Shaping a nanobody against a charged surface of a PTS EIIB protein

A surface rich in glutamate, lysine and arginine poses a chemical problem for any binder. These side chains are flexible and well hydrated, so a partner must make up for the water it strips from them. The target here, a PTS EIIB type-3 domain-containing protein from Bacilli, presents such a surface to a nanobody (VHH). All structures and binding effects come from a computer model, not from measurement.

The target sequence is: MANILLCCNEGMSTSFLVKKMQEVADANGLKVKIWAVSEPKVDTESKEADVVLLGPQIAFMRDTIAERLGTRIPVQAINAEDFGRLNASKILKEGLMLIRKNREEKGE

The starting nanobody is: EVKLVESGGGLVQPGGSLRLSCAASGSIFSLKGMGWYRQTPGKQRDLVADISRRGYTNYGDSVKGRFTISRDNTKNTVYLQMNSLKPEDTAVYYCYGLKGQVTRYWGQGTQVTVSS

Backbone model:
């Protein structure tokens, strides 16, 4: 199971992206949980996450958020073009790659 | 490249204290944070503590309240103060440095043994 947390302050676009990413995962037989929260909730919700993906509107906070969350979990900003085009397949793939690399580096 | 050298491990009685040190050298400006993992035989490495460049700290649940991580930026060294040690803390303690989002440089490890 891979747990992917999106952190955005967007309503409809974020919900639709989560849905499309889950559809791509299901179509490929991948066991993932994908959900989204606003930035004030990221510290709490990231405890259950394997990666945090940031919407482009808050990408400038990437380093600050990563420092708060510690070294356990990778934090990456979503490419603005991919987010705007709702390129769920690419966003999902990049999130899963970070999870795999992080687990390998930790010896998992 | 980054080199990490741990020191301070050893044998201690239950309830005792140890202080681990990890000195970093090389391309240290690329590190986003440093910390400690520990490993018992046959198990995966577990997070003990980490500290960010700005001083944010995180602790594993089993050591919170007993261990304290700190950093001396002038010496590029992190310290792990280990108080109220229990036999369950017996492990090899590995210092690490995080580069980028996932890449870790590891030290060679230092044995900590908590036994009567």
């Amino acid at each position: 199971m891979a747990n992917i947390l999106l952190c955005c302050n967007e309503g409809m676009s974020t919900s639709f992206l989560v849905k499309k990413m889950q559809e791509v995962a299901d179509a490929n037989g991948l066991k993932v949980k994908i959900w989204a929260v606003s930035e004030p909730k990221v510290d709490t919700e990231s405890k259950e996450a394997d990666v945090v993906l940031l919407g482009p509107q808050i990408a400038f906070m990437r380093d600050t958020i990563a420092e708060r969350l510690g070294t356990r979990i990778p934090v990456q900003a979503i490419n603005a073009e991919d987010f705007g085009r709702l390129n769920a397949s690419k966003i999902l793939k990049e999130g899963l790659m970070l999870i795999r690399k992080n687990r390998e580096e930790k010896g998992e | 490249e980054v080199k990490l050298v741990e020191s301070g491990g050893g044998l201690v009685q239950p309830g005792g204290s140890l202080r681990l040190s990890c000195a970093a050298s090389g391309s240290i400006f690329s590190l986003k944070g440093m910390g400690w993992y520990r490993q018992t035989p046959g198990k995966q490495r577990d997070l003990v503590a980490d500290i960010s460049r700005r001083g944010y700290t995180n602790y594993g649940d089993s050591v919170k309240g007993r261990f304290t991580i700190s950093r001396d930026n002038t010496k590029n060294t992190v310290y792990l103060q280990m108080n109220s040690l229990k036999p369950e803390d017996t492990a090899v303690y590995y210092c690490y440095g995080l580069k980028g989002q996932v890449t870790r440089y590891w030290g060679q490890g230092t044995q900590v043994t908590v036994s009567s």

Numbering runs sequentially along each chain and follows no antibody scheme. Each round makes one or more swaps in the reference, the best design so far.

Round 1 swaps K to F at position 32 in CDR1, where the lysine has no lasting contact with the target. The predicted grip tightens, and the variant becomes the reference. F32 lies against target D63 and A66, suggesting that the ring covers a patch the flexible lysine leaves open.

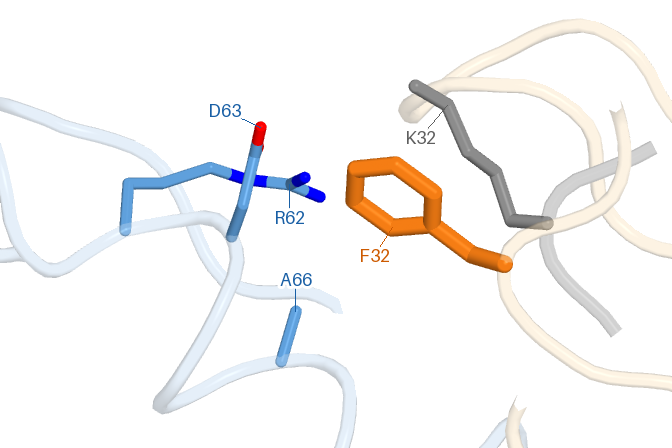
K to F at position 32, with the old side chain gray, the new one orange, and target R62, D63 and A66 blue. Only one of the repeated predictions is pictured each time, with dashes for its possible hydrogen bonds; the discussion ignores those that don't recur across predictions.

Round 2 changes CDR2: S to N at 52, R to N at 53 and N to L at 58. S52 hydrogen-bonds to target E67, R53 forms a salt bridge with it, and N58 bonds to the backbone of target R68. The result is likely a far poorer binder by prediction, and the reference stays. No reliable binding arrangement emerges, perhaps because several polar links are disturbed together.

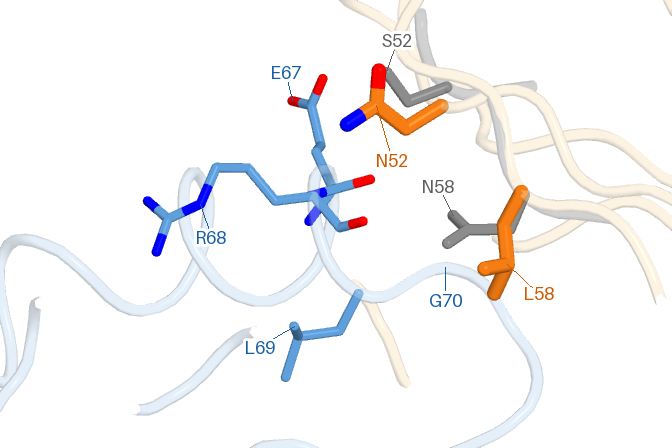
N to L at 58 and S to N at 52, overlaid on the earlier pose, with target E67, R68, L69 and G70.

Round 3 swaps R to G at position 54 in CDR2. The arginine rests on target T64 and E67, hydrogen-bonding to the first and forming a salt bridge with the second. Set against the reference, the variant has inferior modelled binding and is dropped. G54 retains a backbone bond to E67 and binder R53 gains one, but these apparently cannot replace the side chain in this setting.

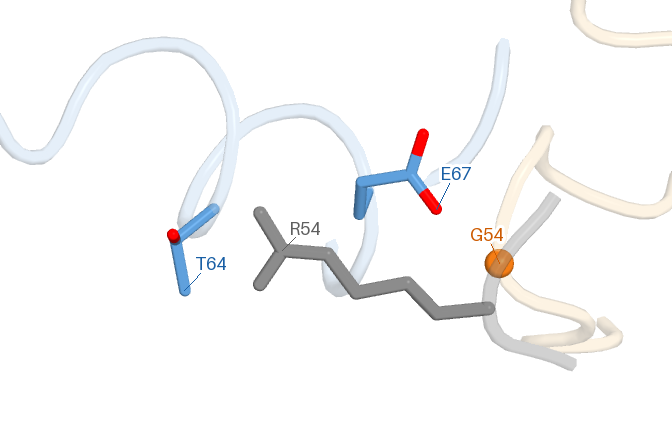
R to G at 54, with target T64 and E67.

Round 4 combines D to N at 50, S to N at 52, R to N at 54 and Q to I at 101. In CDR2, D50 hydrogen-bonds to target T71 while S52 and R54 hold target E67; in CDR3, Q101 touches target P74. The computed grip loosens sharply, and the swaps are discarded. The complex is too uncertain to read, though disrupted CDR2 bonding is a plausible cause.

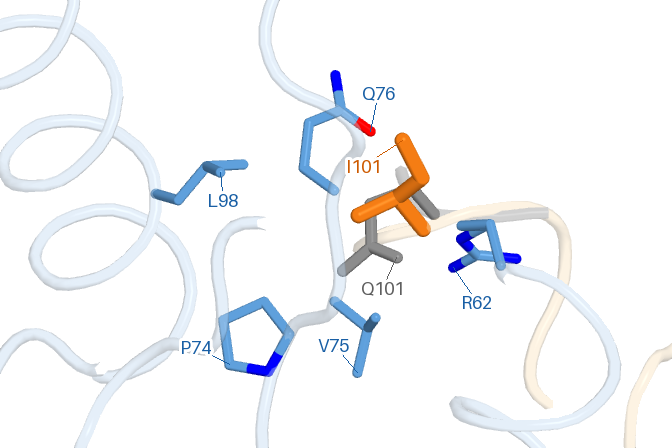
Q to I at 101, overlaid on the earlier pose, with target R62, P74, V75 and Q76.

Round 5 swaps only N to I at position 58, replacing the amide that bonds to the backbone of target R68. The prediction is a much poorer binder, so N58 stays. The model cannot place the variant with confidence. Isoleucine's side chain makes no hydrogen bonds, which probably leaves that backbone without a partner.

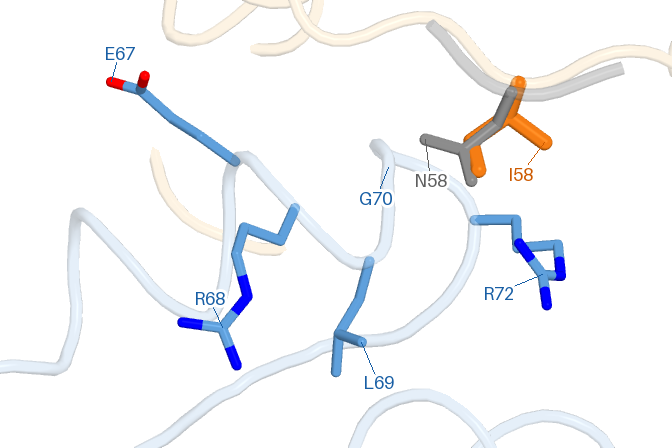
N to I at 58, with target E67, R68, L69, G70 and R72.

Round 6 joins R to G at 54 with T to I at 57 and L to Y at 98. R54 engages target T64 and E67, T57 has no regular partner, and the binder's L98, in CDR3, leans on target T71. Against the reference, predicted binding is superior, and all three swaps carry forward. The nanobody shifts: Y98 and framework Y37 both meet T71, G54 keeps the backbone bond to E67, and binder R104 loses its bond to target N102. Since G54 alone is unfavorable, its companions presumably compensate, perhaps through aromatic packing around T71.

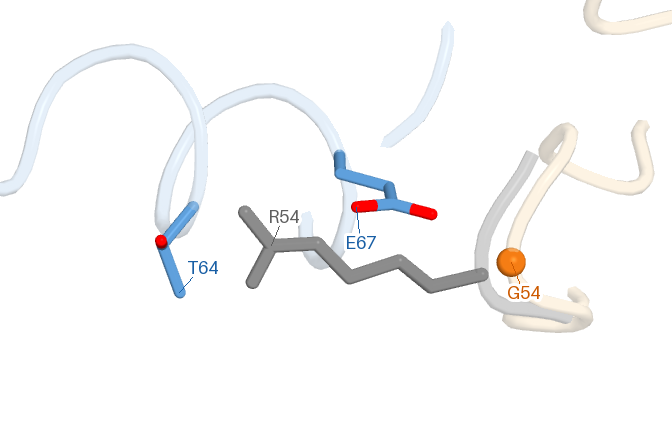
R to G at 54, beside target T64 and E67.

Round 7 makes S to T at 52, G to M at 55, N to F at 58 and Y to H at 98. S52 bonds to target E67, G55 grazes it, N58 bonds to target R68, and Y98 touches target T71. The modelled grip weakens greatly, leaving the reference in place. No dependable complex results. Losing the N58 amide may be enough, judging from round 5.

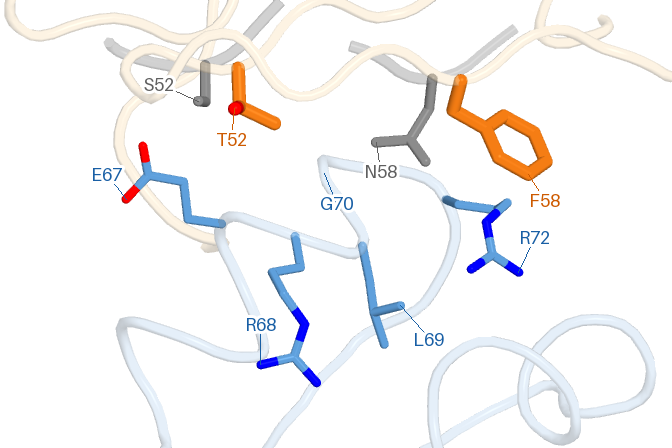
N to F at 58 and S to T at 52, with target E67, R68 and G70.

Round 8 swaps Q to A at position 101, where the glutamine now lies against target R62. The model rates this a likely poorer binder, and Q101 is retained. Alanine only brushes target R62 and Q76, although binder W106 gains contact with target E105. A methyl group seems too short to span this gap.

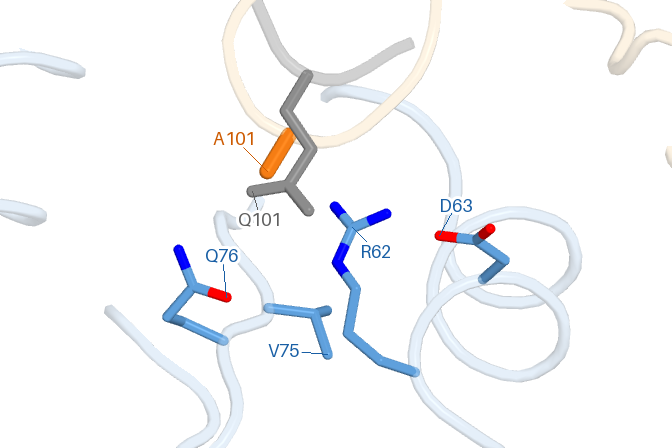
Q to A at 101, with target R62, D63, V75 and Q76.

Round 9 swaps T to D at position 103, a CDR3 residue without a steady partner on the target. Compared with the reference, the variant shows superior computed binding and takes its place. D103 has no steady partner either, so contacts do not explain the gain. Longer-range electrostatics or a change in loop shape could contribute.

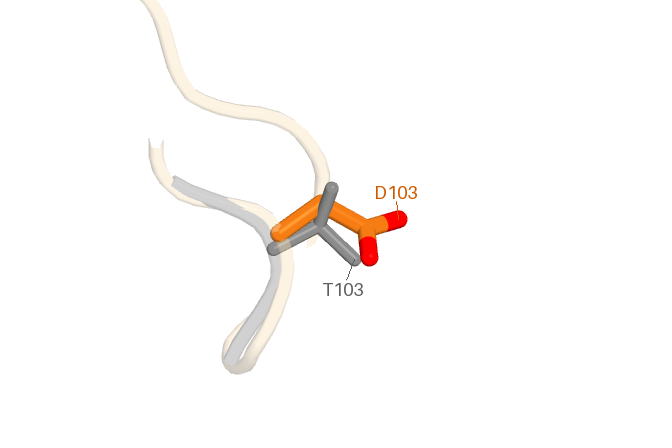
T to D at 103, with no target residue near enough to draw.

Round 10 swaps D to S at position 50. The aspartate sits against target G70 and T71, hydrogen-bonding to both the backbone and side chain of the threonine. The predicted grip loosens drastically, and D50 stays. The variant finds no convincing placement, probably because serine lacks the reach and paired oxygens with which a carboxylate holds this loop.

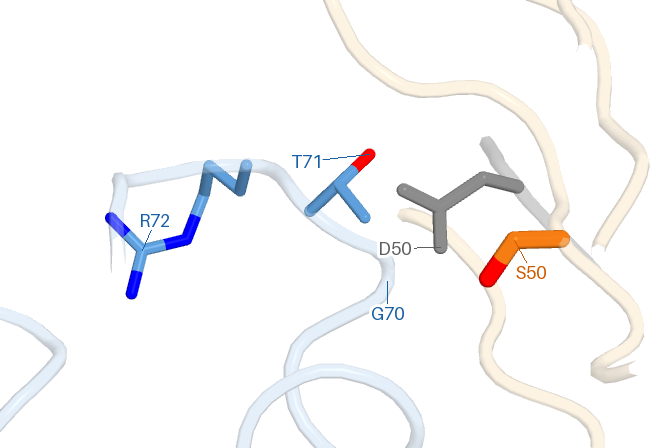
D to S at 50, with target G70, T71 and R72.

Round 11 swaps G to A at position 33 in CDR1, where glycine makes no sustained target contact. A poorer binder is expected, and the reference is unchanged. A33 just reaches target T71, while binder Y37 stops packing there. In these surroundings, the added methyl may disturb the fit around the threonine.

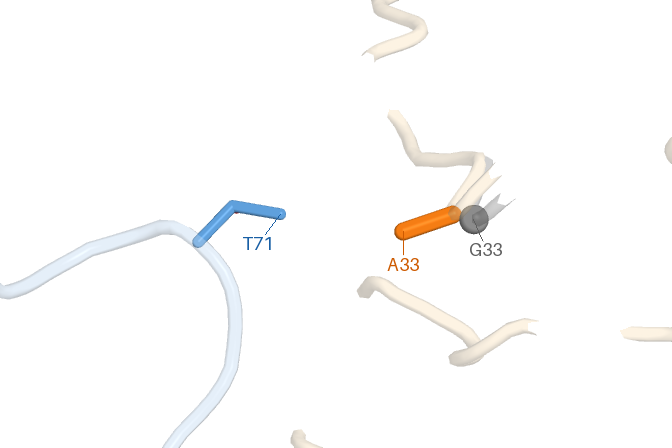
G to A at 33, with target T71.

Round 12 makes F to S at 29 and M to T at 34 in CDR1, with V to I at 102 in CDR3. None of the old residues consistently touches the target. Beside the reference, modelled binding is far inferior, and the set is dropped. A faint contact between I102 and target K101 hardly explains this. Positions 29 and 34 commonly face inward in nanobodies, so CDR1 may lose support.

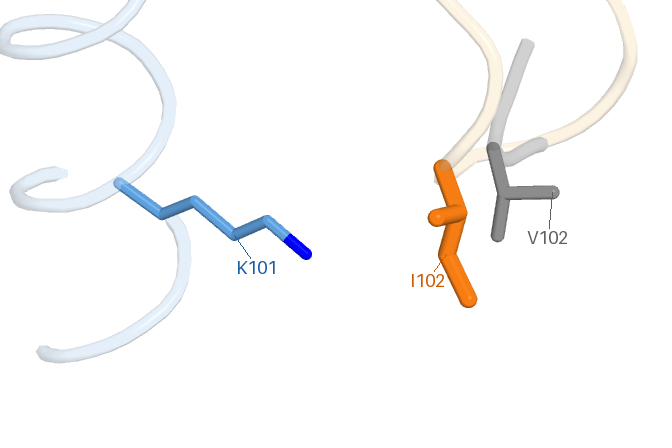
V to I at 102, with target K101.

Round 13 makes N to W at 58, Y to E at 96 and Q to D at 101, replacing residues that contact target R68, T71 and R62, respectively. The computed grip slackens severely, and none is kept. With no trustworthy structure the cause is uncertain, but the N58 amide is again missing, and a charge replaces a ring that lay against T71.

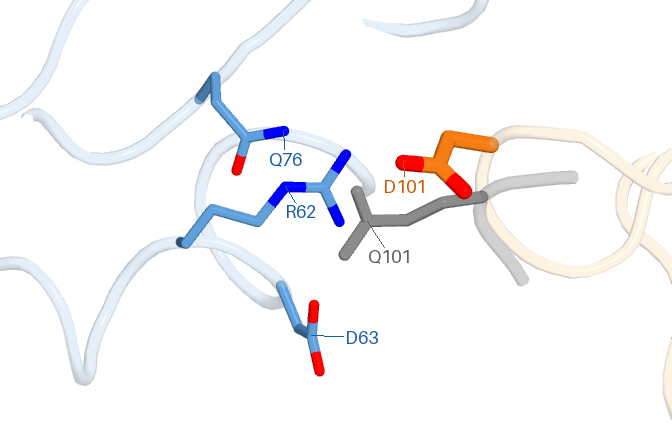
Q to D at 101, overlaid on the earlier pose, with target R62, D63 and Q76.

Round 14 makes F to K at 32, G to S at 54, Y to L at 98 and D to T at 103. In the reference, G54 bonds to target E67 and Y98 touches target T71, while F32 and D103 have no stable contact. This is predicted to be a far poorer binder and is set aside. S54 and L98 preserve the old contacts, and K32 and T103 skim target E67 and E105, respectively. Binder Y96 and V102 gain contacts, but Y37 loses its packing and hydrogen bonds with T71, which may outweigh those gains.

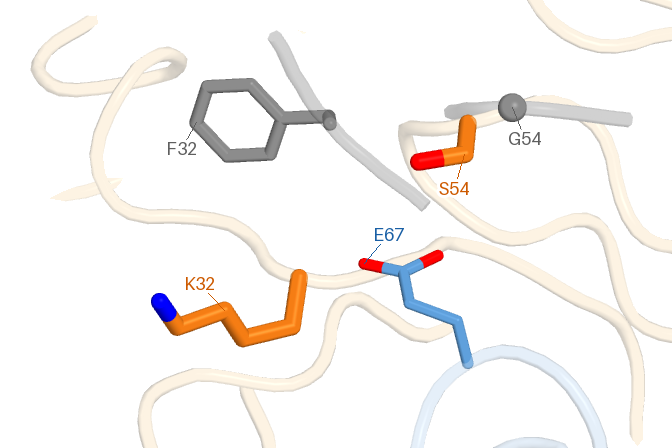
G to S at 54 and F to K at 32, with target E67.

Round 15 makes S to G at 52, Y to K at 56 and Y to R at 98. S52 bonds to target E67, Y56 covers target E67 and R68, and Y98 meets target T71. Weighed against the reference, predicted binding is greatly inferior, so the swaps are abandoned. The model settles on no clear complex. Removing a hydrogen-bond donor and two rings probably costs more than flexible positive charges can return.

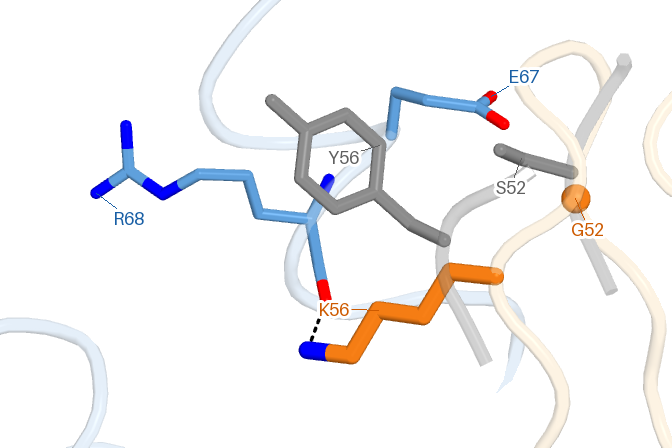
Y to K at 56 and S to G at 52, with target E67 and R68.

Round 16 makes G to A at 33, M to T at 34, G to N at 100 and V to I at 102, all at positions lacking persistent target contact. The modelled grip tightens, and this variant becomes the reference. Of the new residues only A33 reaches the target, lightly, at T71. Binder F32 now lies across target D63, A66 and E67, while Y37 and Y98 lose packing with T71, and Q101 with target R62. Three of these swaps appear in earlier losing variants, so the benefit probably comes from how the combination arranges the loops.

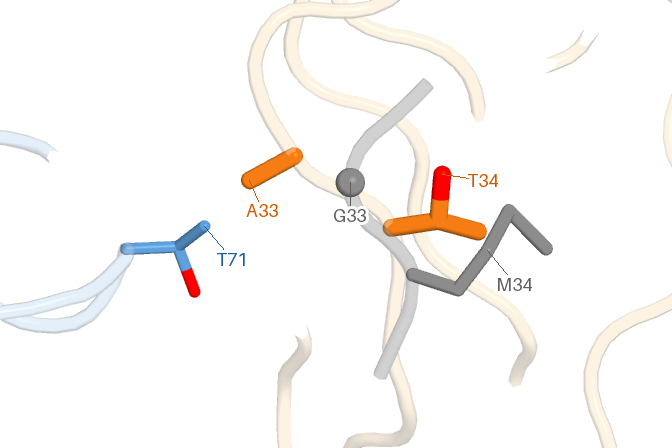
G to A at 33 and M to T at 34, with target T71.

Round 17 swaps R to Y at position 104 in CDR3, where arginine lies along target E105 and forms a salt bridge with it. The prediction points to a poorer binder, and R104 stays. Tyrosine still touches E105, but binder W106 no longer packs there. A neutral ring apparently cannot substitute for the charge pair.

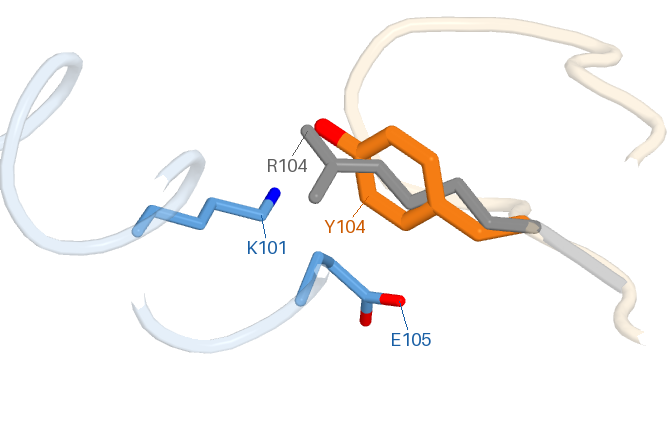
R to Y at 104, with target K101 and E105.

Round 18 swaps Y to I at binder position 98, where tyrosine now only grazes target R62 and T71. Set against the reference, computed binding is inferior, and Y98 remains. Isoleucine does press against T71, but binder Q101 loses a hydrogen bond to target Q76, and binder R104 sits near the like charge of target K106. These indirect costs seem to exceed the local gain.

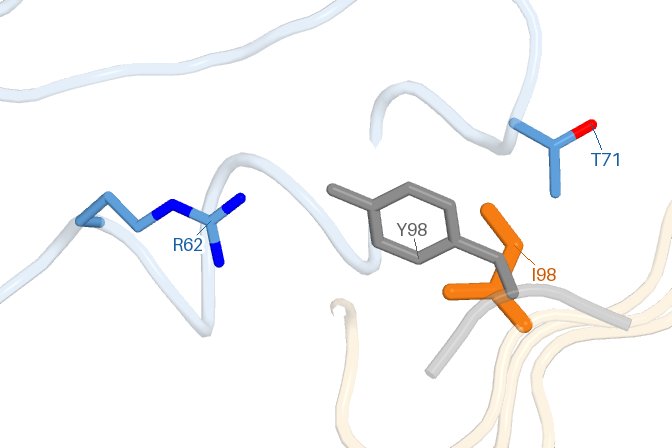
Y to I at 98, with target R62 and T71.

The best design overall is the one from round 16, which differs from the start by F32, A33, T34, G54, I57, Y98, N100, I102 and D103. It is predicted to bind far better than the starting nanobody, and its interface is modelled with confidence.

Its sequence is: EVKLVESGGGLVQPGGSLRLSCAASGSIFSLFATGWYRQTPGKQRDLVADISRGGYINYGDSVKGRFTISRDNTKNTVYLQMNSLKPEDTAVYYCYGYKNQIDRYWGQGTQVTVSS

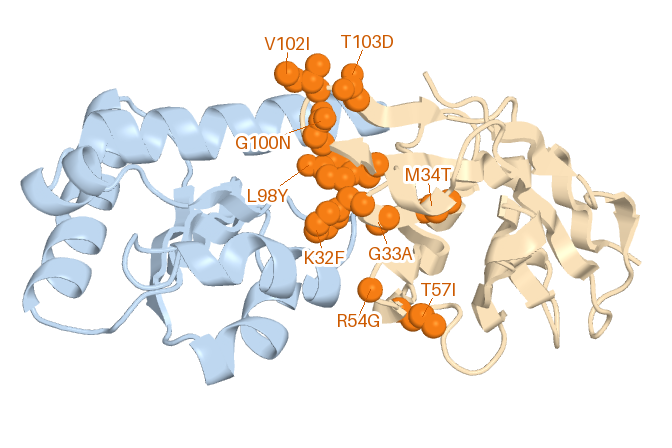
The whole final complex, with the target pale blue, the binder pale orange, and side chains that differ from the start as orange spheres.

Against this target, the predictions favor a precise set of short polar side chains in CDR2. An aspartate at 50 holds target T71, and an asparagine at 58 bonds to the backbone of target R68; a single swap at either brings a large predicted loss. S52 and the backbone at 54 bond to target E67, with Y56 lying over E67 and R68, although S52 and Y56 are changed only in combination with other swaps.

Around this center, the predictions favor aromatic rings at 32 and 98, a glutamine at 101 long enough to reach target Q76, and a positive charge at 104 opposite target E105. Binder Y96 rests on target T71. The framework also takes part, though it is never varied: Y37 bonds to target T71, R72 and K106, while Q44, R45 and W106 meet the target's C-terminal end.

The changes to avoid, on this computed evidence, are putting a hydrophobic residue at 58, shortening the side chains at 50 or 101, and removing the charge at 104. Positions without direct contact still deserve attention, as the aspartate at 103 shows. Swaps at 33 and 54 are best judged with their companions, since each lowers predicted binding alone yet belongs to a favored combination.